This worked example follows an antibody Fv, a paired heavy and light variable domain, against a transcription regulator AsnC/Lrp ligand binding domain-containing protein. The target sequence may be one domain of a longer protein. Every structure and every binding outcome below was computed by a model; nothing was measured in a laboratory.

Target: MKACVLLRCRPGTYREVVKKVESMIDVKTVFPSLGRWEVVLKIEANNIRGLANAIRRLRAIEEIEFSETLIELPGAG

Starting design: VH: EVQLVESGGSVVQPGRALRLSCAASGISFSSNHSYWVRQAPGKGLEWLGVIRSSDDKAYYADSVKGRFTISRDNSKNTLYLQMNSLRIEDTAVYYCAKPDDRDPDTYDYMVVWGQGTTVTVSS VL: QSVLTQPRSVSGSPGQSVTISCTGTSSDVREFVDLSWYQQHPGKAPKFMIYDASKRASGVPDRFSGSKSGNTASLIISGLQAEDEADYYCSSYVPGVPWVFGGGTQLTVL

Co-folded model of the target and the binder:
């Protein structure tokens, strides 16, 4: 299962957030971005429980002020 | 029956390399993450690292980063720990562990453990 | 220094209750994420006992229970029995790490 997560970080902290999320088990892709969201990441987990765990673990990062999760619609198959 | 069995532990000199194996039965290394944990004599448990099931990316504790490598061979259902540049402080019992794929509620937890294999680094 | 601090030892008499604490000492462990407890008898592999702070693993007696509040978690063993004499480890997920163990607590049954 895949999800895209959009993060807004406390001012001046996006590098610390990137460093923390890059080392998270189910996080596949991480990049900083310009605009409303400062960090964009992709989560890929084996099932819905793994996806839920990864999202919940992001909440333990105090530097994250807001997050929004876009869960991938599985291939239209 | 679910079982993990470590092997390859031995007595080696400092600076040498050693490869440990963990064979799984009744459960698959391809289905979930897999862990290595060690315990020095008379000491506590030390988490060493994990390999991801999806892409074989591995993460390591700082104490072994750059010296140890986790890999797996799904065709043999076997997990490996390659230990290079061994030090006396690497003397420990080494365990492999993984989630129980039959219980999704315990996803990511170190549920199933092997019996351990002993590595002794001494001159 | 360990991210998770446990007392070195605790003791109790048969039939009594004991509590083993686990305290997060780093800013990254403000509240436990995926807290688990392991029992280890001498010469044996660790046994998975408690997960998600309070849920018992399959086959674990209901006299073992767990809780958490803030940065402190507790393993509670009621109706203490001689076979409960073992080492107990807490473990937690920490973003950027990922998994850590506490230093372990030796339980003695007097």
């Amino acid at each position: 299962m895949k999800a895209c997560v959009l993060l807004r970080c406390r001012p001046g902290t996006y590098r610390e957030v990137v460093k923390k999320v890059e080392s998270m088990i189910d996080v596949k892709t991480v990049f900083p971005s310009l605009g409303r969201w400062e960090v964009v990441l992709k989560i890929e987990a084996n099932n819905i429980r793994g996806l839920a765990n990864a999202i919940r673990r992001l909440r333990a990062i105090e530097e994250i002020e807001f997050s929004e999760t876009l869960i991938e619609l599985p291939g239209a198959g | 029956e679910v079982q993990l069995v470590e092997s390859g532990g031995s007595v080696v000199q400092p600076g040498r390399a050693l490869r440990l194996s963990c064979a799984a039965s009744g459960i698959s290394f391809s289905s979930n993450h897999s862990y290595w944990v060690r315990q020095a004599p008379g000491k506590g448990l030390e988490w060493l690292g994990v390999i991801r099931s999806s892409d074989d990316k591995a993460y390591y504790a700082d104490s072994v980063k750059g010296r140890f490598t986790i890999s797996r061979d799904n065709s043999k259902n076997t997990l490996y720990l390659q230990m290079n540049s061994l030090r006396i402080e690497d003397t420990a019992v080494y365990y492999c562990a993984k989630p129980d794929d039959r219980d999704p509620d315990t996803y990511d937890y170190m549920v199933v453990w092997g019996q351990g294999t002993t590595v002794t680094v001494s001159s | 220094q360990s991210v998770l601090t446990q007392p070195r030892s605790v003791s109790g008499s048969p039939g009594q209750s004991v509590t083993i604490s686990c305290t997060g000492t780093s800013s990254d462990v403000r509240e436990f994420v995926d807290l688990s407890w392991y029992q280890q008898h001498p010469g044996k592999a660790p046994k998975f006992m408690i997960y998600d702070a309070s849920k018992r693993a399959s086959g674990v007696p209901d006299r073992f229970s767990g809780s958490k509040s803030g940065n402190t978690a507790s393993l509670i063993i009621s109706g203490l029995q001689a076979e409960d004499e073992a080492d107990y480890y807490c473990s937690s997920y920490v973003p950027g790490v990922p998994w850590v163990f506490g230093g372990g607590t030796q339980l003695t049954v007097l």

Residues are numbered sequentially along each chain. The starting design was modelled across a mixed surface. At its center lay the target's Met24-Val27 loop, where Ile25 offered a greasy contact and Asp26 a negative charge. Around it stood basic residues (Lys19, Lys20, Lys28, Arg49, Arg56, Arg57) and a polar patch of Asn46, Asn47 and Asn53.

The heavy chain covered much of this surface. His33, Val50, Arg52 and Tyr59 packed on target Ile25, Asp55 formed a salt bridge with Lys28, and Asp105 formed one with Arg49. Tyr107 lay against Asn46, Arg49 and Gly50, while Asp108 paired with Arg57. From the light chain, Asp28, Arg30 and Asp34 made salt bridges with Lys20, Glu62 and the Arg56/Arg57 pair, and Tyr93 packed on Ile25 and Arg57. Each mutant below was compared with the running best, which at the outset was this design.

**Mutant 1: heavy Ser31, His33, Pro104 and Tyr107**

This mutant carried heavy Ser31→Asp, His33→Tyr, Pro104→Glu and Tyr107→Asp. Taken together, the four mutations were predicted to disfavor binding, and the running best stood. Ser31 had held target Asn46 through its backbone, His33 had packed on Ile25 and hydrogen-bonded to Asp26, and Tyr107 had covered Asn46, Arg49 and Gly50; Pro104 had only grazed Arg49. None of the four replacements could be placed reliably. Losing the broad Tyr107 side chain may have contributed, but the mutant could not separate the four effects.

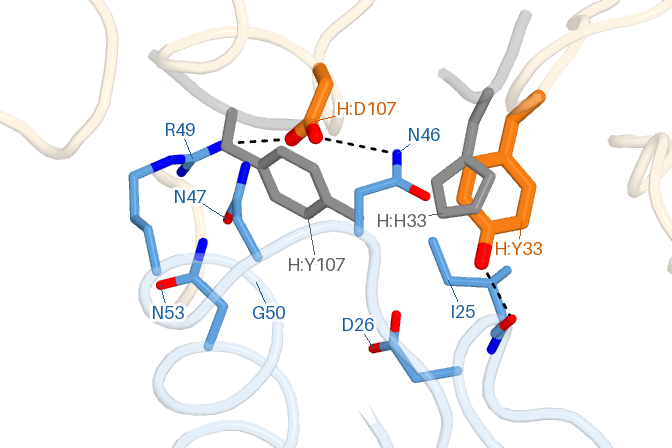
Heavy Tyr107→Asp and His33→Tyr near target Ile25, Asp26, Asn46 and Arg49, with the old side chains in gray, the new ones in orange and the target's residues in blue. Here and below, any dashes link polar atoms that lie close in one sampled model; the text counts only contacts that most of the models share.

**Mutant 2: heavy Lys57**

The single mutation was heavy Lys57→Arg. Modeling suggested that, upon this change, the binder retained its affinity for the target, so the running best was kept. Lys57 had made no lasting contact, and Arg57 came only marginally near target Lys28. One positive side chain had replaced another at the edge of the interface, which probably explains the small effect.

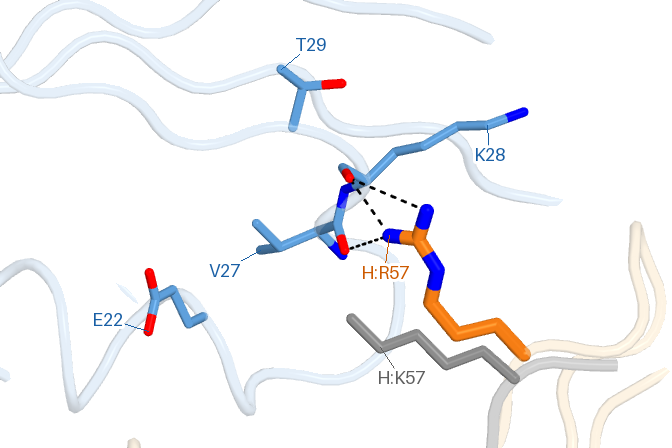
Heavy Lys57→Arg beside target Glu22, Val27, Lys28 and Thr29.

**Mutant 3: heavy Ser31 and Ser53, light Tyr93**

Here heavy Ser31→Gln and Ser53→Glu were joined by light Tyr93→Leu. Predicted status of the triple mutant: affinity greatly diminished versus the running best, which remained the starting design. Both serines had hydrogen-bonded to target Asn46, Ser31 through its backbone. Light Tyr93 had packed on Ile25 and Arg57, and its side chain had bonded to the backbone of Ile25. The model settled on no dependable position for any of the new residues. Leucine is greasy but lacks tyrosine's aromatic ring and hydroxyl, a plausible part of the loss.

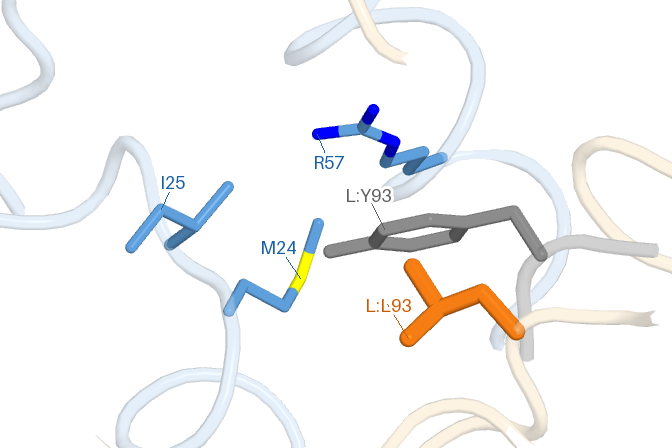
Light Tyr93→Leu facing target Met24, Ile25 and Arg57.

**Mutant 4: heavy Ser54**

This mutant tested heavy Ser54→Asn alone. For this variant, the predicted strength of binding persisted, and the running best was not replaced. The hydrogen bond from Ser54 to target Lys28 disappeared, leaving Asn54 in slight contact with Asn46. Elsewhere, the heavy Tyr59 side chain gained a hydrogen bond to the backbone of Val27, while light Pro98 lost its packing on Ile25. These gains and losses may roughly have canceled.

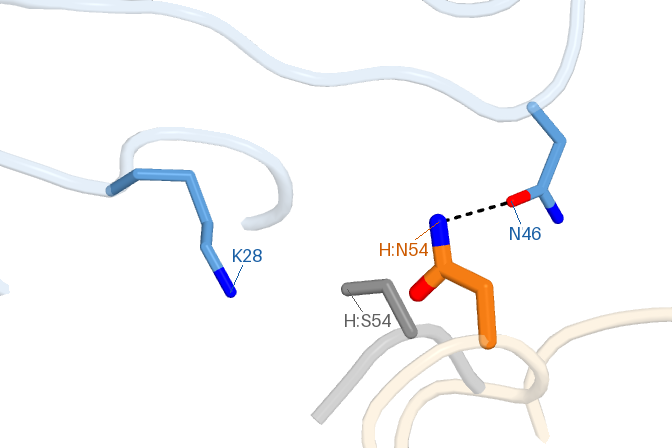
Heavy Ser54→Asn near target Lys28 and Asn46.

**Mutant 5: heavy Tyr107**

Heavy Tyr107→Asp, part of the first mutant, was now made by itself. Taken on its own, it was predicted to disfavor binding strongly, and the starting design stayed in front. Tyr107 had spread over target Asn46, Arg49 and Gly50; Asp107 had no trustworthy placement. An acid might have been expected to suit nearby Arg49, so the lost aromatic surface probably mattered more than charge. Why the four-mutation version fared less badly, the contacts do not say.

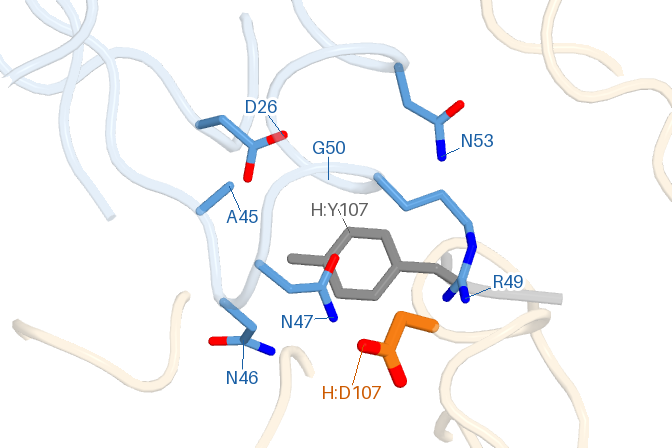
Heavy Tyr107→Asp among target Asn46, Asn47, Arg49, Gly50 and Asn53.

**Mutant 6: light Gly96**

The mutation was light Gly96→Lys. Modeling suggested that, upon this change, the binder lost affinity for the target, and the running best was unchanged. Gly96 had shared a backbone-to-backbone hydrogen bond with target Lys20. Lys96 merely brushed Lys20 and Ser23. Light Trp99 gained packing on Ile25, but Pro95 lost Ala60 and Ile61, and Pro98 lost Ile25. A long, positive side chain beside a target lysine was probably a poor match.

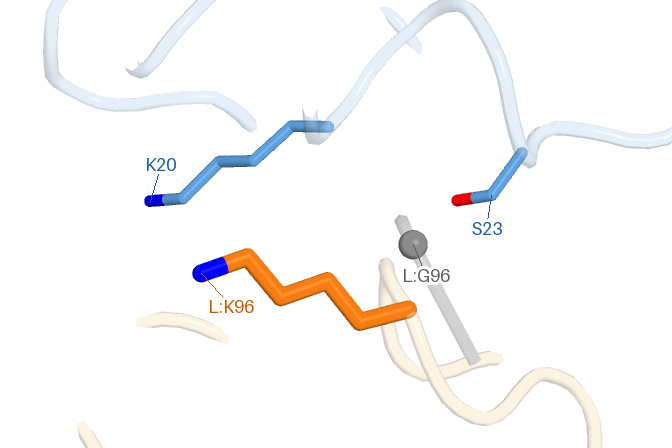
Light Gly96→Lys beside target Lys20 and Ser23.

**Mutant 7: heavy Arg52 and Asp105, light Arg30**

This mutant combined heavy Arg52→Leu and Asp105→Tyr with light Arg30→His. Predicted status: affinity diminished versus the running best, which was retained. Leu52 kept only light contact with Ile25, Asp26 and Lys28, where the Arg52 side chain had bonded to the backbones of Ile25 and Val27. Tyr105 gave up the salt bridge with Arg49. His30 exchanged a salt bridge with Glu62 for packing on Ala60, Ile61 and Glu62. Tyr59 and Asp108 gained contacts with Met24 and Asn53, but the Ser31 and Gly96 backbone hydrogen bonds were lost. Fewer polar and charged pairings may explain the decline, though no single mutation can be blamed.

**Mutant 8: heavy Asp108**

Only heavy Asp108→His was introduced. For this variant, the predicted strength of binding shrank greatly, and the starting design carried on. Asp108 had packed on target Arg57 and formed a salt bridge with it, despite sitting close to the like-charged Asp26. The model gave His108 no firm position. In this setting, the loss of the negative charge facing Arg57 was a likely cause.

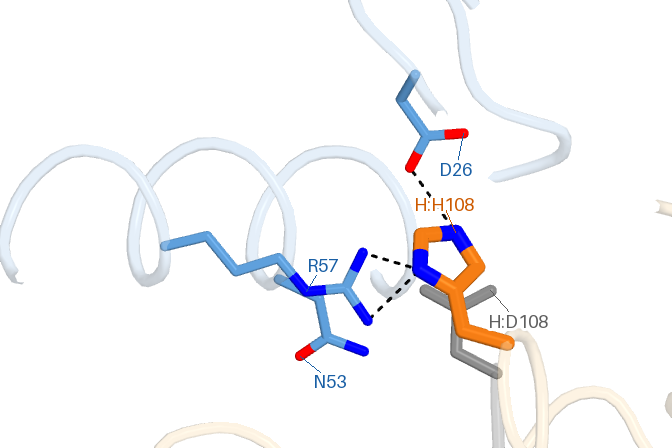
Heavy Asp108→His near target Asp26, Asn53 and Arg57.

**Mutant 9: heavy Tyr35, light Asp28, Tyr93 and Pro98**

The set was heavy Tyr35→Asp with light Asp28→Tyr, Tyr93→Ile and Pro98→Glu. Taken together, these mutations were predicted to disfavor binding strongly, leaving the running best in place. Tyr35 had made only a glancing contact with Ile25, but Asp28 had a salt bridge with Lys20, and Tyr93 and Pro98 both packed on Ile25. All four new side chains were left without a reliable position. Isoleucine, like leucine before it, lacks the aromatic ring of Tyr93, although three other changes clouded the comparison.

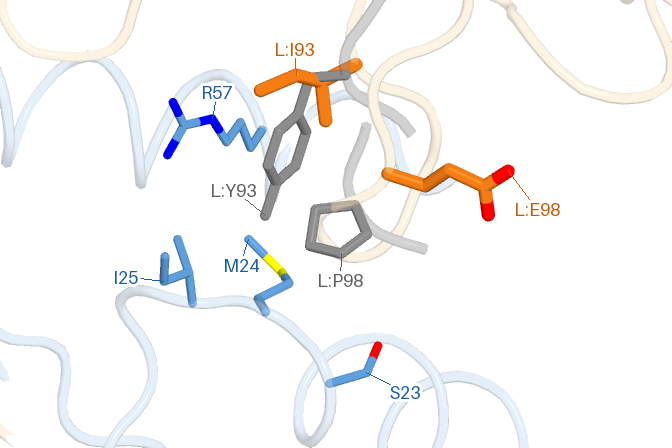
Light Tyr93→Ile and Pro98→Glu around target Ser23, Met24, Ile25 and Arg57.

**Mutant 10: heavy Tyr107**

This time the mutation was heavy Tyr107→Arg. Modeling suggested that, upon this change, the binder lost affinity for the target, so the running best held. The packing of Tyr107 on Asn46, Arg49 and Gly50 was not replaced by any contact the model could support. Arginine is long enough to reach across the patch but is not aromatic, which again points to the value of the ring.

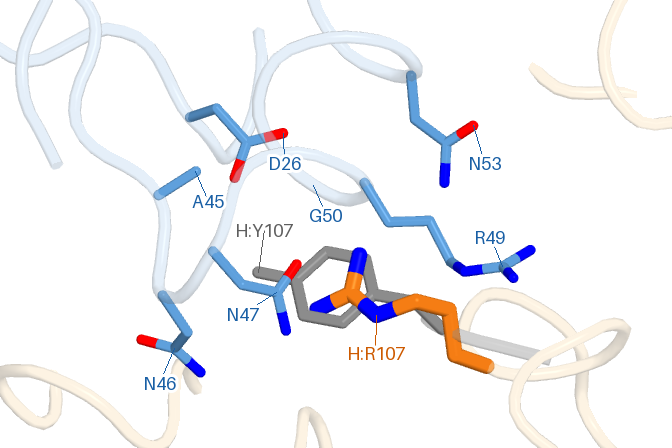
Heavy Tyr107→Arg among target Asn46, Asn47, Arg49, Gly50 and Asn53.

**Mutant 11: heavy Asp105 and Asp108, light Arg30 and Tyr93**

Heavy Asp105→Glu and Asp108→Thr were combined with light Arg30→Lys and Tyr93→Ala. Predicted status: affinity diminished versus the running best, still the starting design. Glu105 and Lys30 kept the original charges yet made only slight contact with Arg49 and Glu62, losing both salt bridges. Thr108 packed on Asn53 and hydrogen-bonded to Arg57. Ala93 still packed on Arg57 but gave up Ile25. New contacts from light Asp34, Pro95 and Pro98 did not make up the difference. The smaller side chain at light 93 may have contributed.

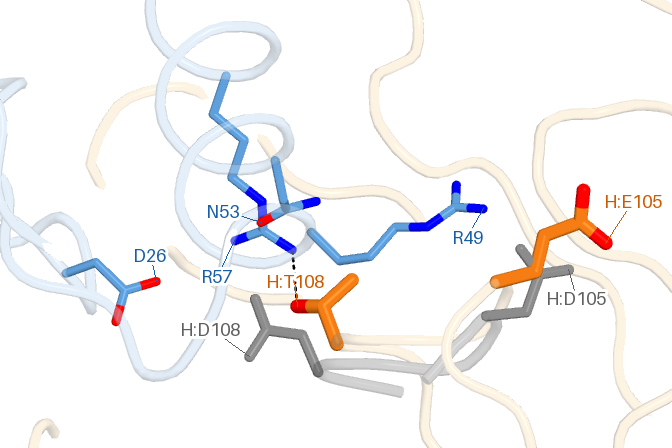
Heavy Asp108→Thr and Asp105→Glu near target Asp26, Arg49, Asn53 and Arg57.

**Mutant 12: heavy Ser54, Lys57 and Pro104**

Two mutations seen before, heavy Ser54→Asn and Lys57→Arg, were combined with Pro104→Asp. For this variant, the predicted strength of binding grew, and all three mutations were carried forward in a new running best. Asn54 again lost the bond to Lys28, touching Glu44 and Asn46 lightly. The Arg57 side chain now hydrogen-bonded to the backbone of Lys28, and Asp104 hydrogen-bonded to Asn47, where proline had only skimmed Arg49. Heavy Arg52, Tyr59 and Tyr107 also gained side-chain bonds to the target's backbone. Since the first two mutations were neutral alone, Asp104 or the combination probably supplied the gain; this mutant could not tell which.

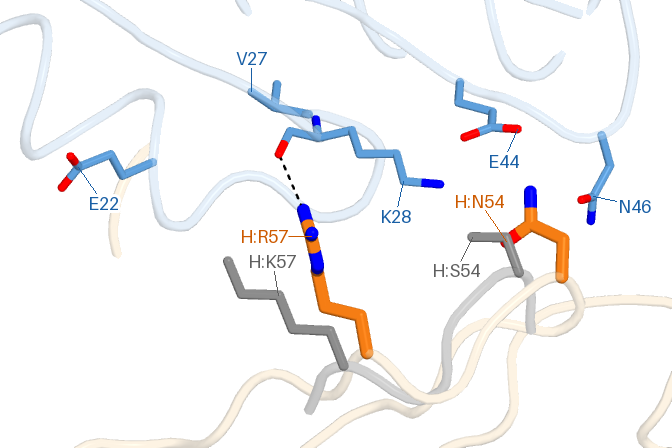
Heavy Lys57→Arg and Ser54→Asn near target Val27, Lys28, Glu44 and Asn46.

**Mutant 13: heavy Ser53, light Tyr93 and Pro98**

Onto the new running best went heavy Ser53→Ala, light Tyr93→Arg and light Pro98→Asp. Taken together, they were predicted to disfavor binding strongly, and none was kept. Ser53 had hydrogen-bonded to Asn46, Tyr93 had packed on Ile25 and Arg57, and Pro98 had packed on Ile25. The replacements had no well-supported positions. An arginine at light 93 would bring positive charge toward target Arg57, one plausible difficulty among three changes.

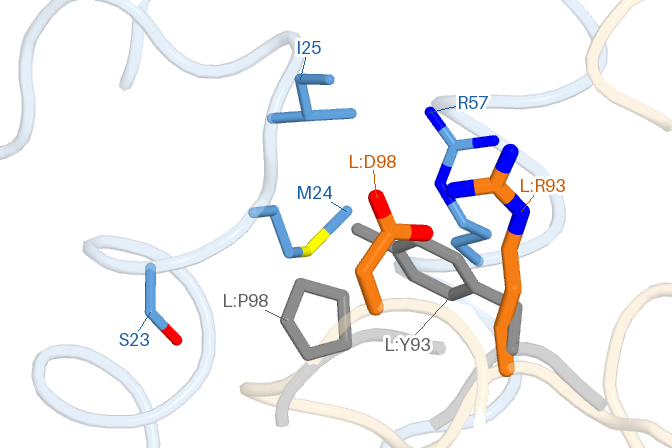
Light Tyr93→Arg and Pro98→Asp around target Ser23, Met24, Ile25 and Arg57.

**Mutant 14: heavy Tyr107**

Heavy Tyr107→Asn was tested alone. Modeling suggested that, upon this change, the binder lost a great deal of affinity for the target, and the running best stood. Tyr107 had packed on Asn46, Asn47, Arg49 and Gly50, with its side chain bonded to the backbone of Asn46. Asn107 made only faint contacts in the same area. Contacts by heavy Tyr59 and light Pro95 and Pro98 were lost too. Asparagine is polar but small and non-aromatic, so it probably could not fill tyrosine's place.

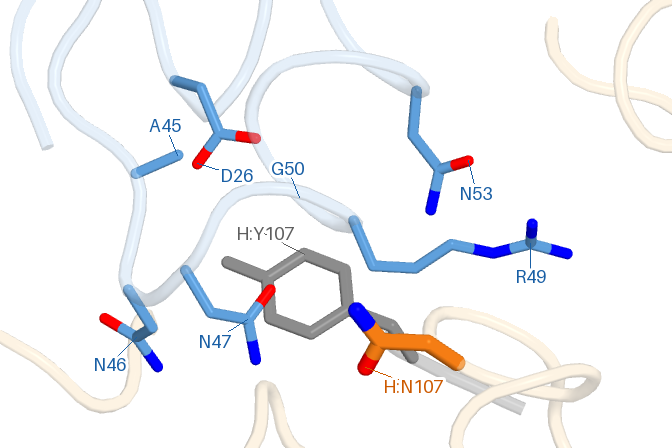
Heavy Tyr107→Asn among target Asn46, Asn47, Arg49, Gly50 and Asn53.

**Mutant 15: heavy Tyr107 and Asp108, light Tyr93 and Pro98**

The four mutations were heavy Tyr107→Ser and Asp108→Gln with light Tyr93→Asp and Pro98→Leu. Predicted status: affinity greatly diminished versus the running best, which was left as it was. The changes removed the Tyr107 packing, the Asp108 salt bridge with Arg57, and the contacts of Tyr93 and Pro98 with Ile25. No new side chain was positioned with any certainty. Both aromatic residues were lost at once, a likely but unisolated cause.

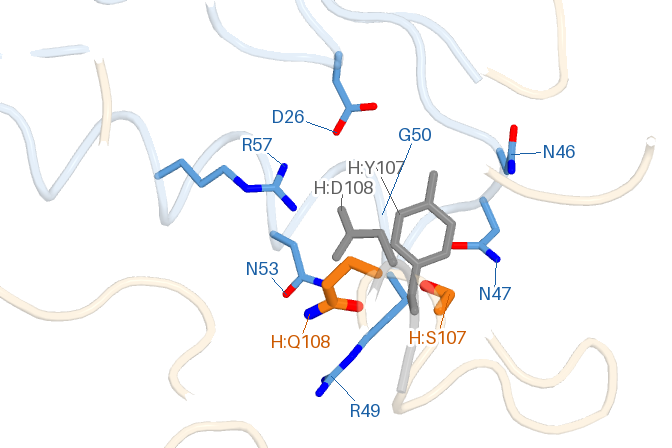
Heavy Tyr107→Ser and Asp108→Gln near target Asn46, Arg49, Asn53 and Arg57.

**Mutant 16: heavy His33, Arg52 and Asp108, light Tyr93**

This mutant joined heavy His33→Lys, Arg52→Ser and Asp108→His with light Tyr93→Phe. For this variant, the predicted strength of binding grew, and all four mutations entered the running best. Lys33 kept the packing on Ile25 and turned a hydrogen bond with Asp26 into a salt bridge. Ser52 packed on Ile25 and hydrogen-bonded to Lys28. His108, so unfavorable alone in the starting design, now packed on and hydrogen-bonded to Asn53. Phe93 gave up the bond to Ile25's backbone but packed on Arg57 and Ala60. The opposite charges of Lys33 and Asp26 offer the plainest reason, though credit cannot be divided.

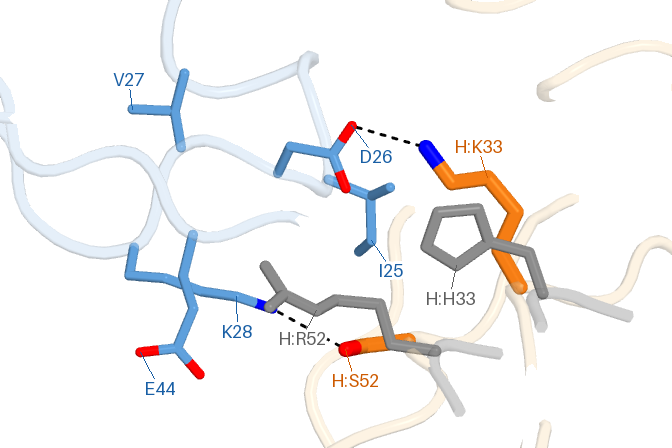
Heavy Arg52→Ser and His33→Lys near target Ile25, Asp26, Val27, Lys28 and Glu44.

**Mutant 17: light Pro98**

The mutation was light Pro98→Gly alone. Taken on its own, it was predicted to favor binding, and it was carried forward. Pro98 had packed on Ser23 and bonded to Arg57 through its backbone; Gly98 scarcely met Ser23. Elsewhere, heavy Tyr107 gained a hydrogen bond to Asp26, and the Asp104 backbone gained one to Asn53. Against this, His108 lost its bond to Asn53, light Asp28 its salt bridge with Lys20, and Lys33 came near the like-charged Arg57. The contacts do not clearly explain the gain; glycine's flexibility may have let the loop settle differently.

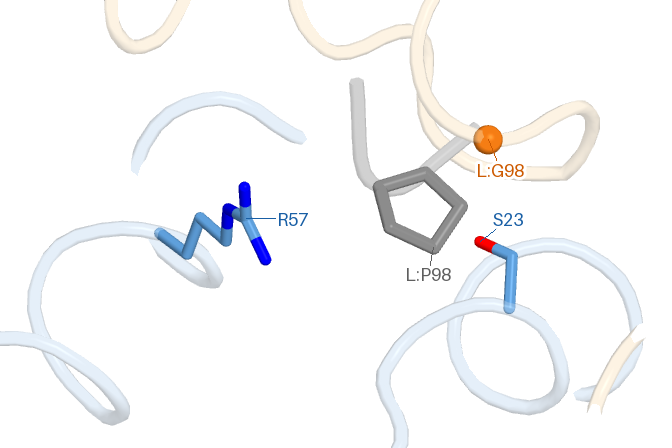
Light Pro98→Gly near target Ser23 and Arg57.

**Mutant 18: heavy Ser31 and Asn32, light Phe93 and Trp99**

Heavy Ser31→Asp and Asn32→Asp were made with light Phe93→Tyr and Trp99→Tyr. Modeling suggested that, upon these changes, the binder lost a great deal of affinity for the target, and the running best was kept. Asp31 preserved the backbone hydrogen bond to Asn46, and Asp32 stayed at its margin. Tyr93 packed on Arg57 but no longer on Ser23 or Met24, while Tyr99 gained a hydrogen bond to Arg57. Heavy Asp104 lost its packing on Arg49 and its backbone bond to Asn53. These mixed contacts do not account for so large a drop.

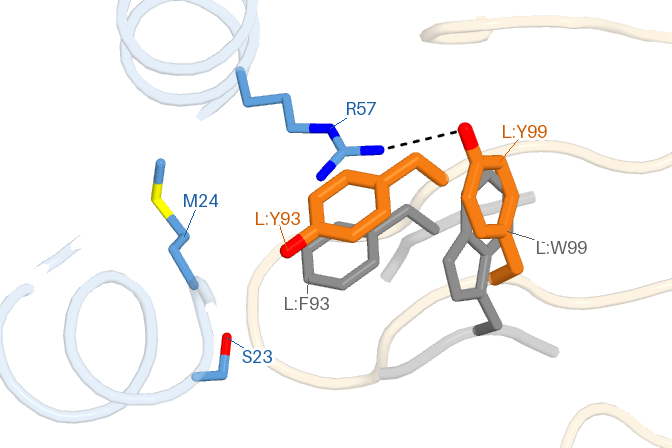
Light Phe93→Tyr and Trp99→Tyr near target Ser23, Met24 and Arg57.

**The best design and what the target wants**

The best design overall was mutant 17, predicted to bind far better than the starting design. It carried heavy His33→Lys, Arg52→Ser, Ser54→Asn, Lys57→Arg, Pro104→Asp and Asp108→His, and light Tyr93→Phe and Pro98→Gly.

Final design: VH: EVQLVESGGSVVQPGRALRLSCAASGISFSSNKSYWVRQAPGKGLEWLGVISSNDDRAYYADSVKGRFTISRDNSKNTLYLQMNSLRIEDTAVYYCAKPDDRDDDTYHYMVVWGQGTTVTVSS VL: QSVLTQPRSVSGSPGQSVTISCTGTSSDVREFVDLSWYQQHPGKAPKFMIYDASKRASGVPDRFSGSKSGNTASLIISGLQAEDEADYYCSSFVPGVGWVFGGGTQLTVL

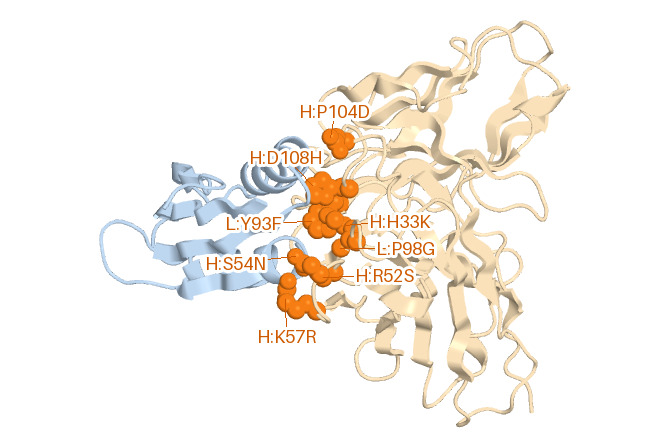
The whole final complex, with the target in pale blue, the binder in pale orange and the side chains that differ from the start as orange spheres.

The predictions most clearly favor keeping tyrosine at heavy 107, over the patch around target Asn46, Arg49, Gly50 and Asn53. Aspartate, arginine and asparagine each failed there alone, and serine failed in a group. Light 93, against Arg57 and its neighbors, seems to need a large aromatic residue: the mutants with leucine, isoleucine, alanine, arginine or aspartate all declined, and phenylalanine appeared in an improved one. Every one of those tests included other changes, however, and the return to tyrosine came in a mutant that did poorly.

Around the basic residues, the predictions favor acids: heavy Asp55 toward Lys28, heavy Asp105 toward Arg49, and light Asp34 toward Arg56 and Arg57. Only Asp105 was varied, always in company. Lysine at heavy 33 suits target Asp26, and aspartate at heavy 104 suits the asparagine patch, though both arrived in groups. Heavy 108 depends on context, since histidine was harmful alone but present in a later gain.

In the light chain's third loop, glycine is favored at 98 by a direct test, and glycine at 96 over lysine by another. The mutants with glutamate, aspartate or leucine at 98 all fell, but never through that change alone. Heavy Ser31 and Ser53 are best left alone until tested singly. Above all, the predictions advise against trading the central aromatic residues for small or charged ones, and against placing new positive charge beside the target's lysines and arginines without an acidic partner in reach.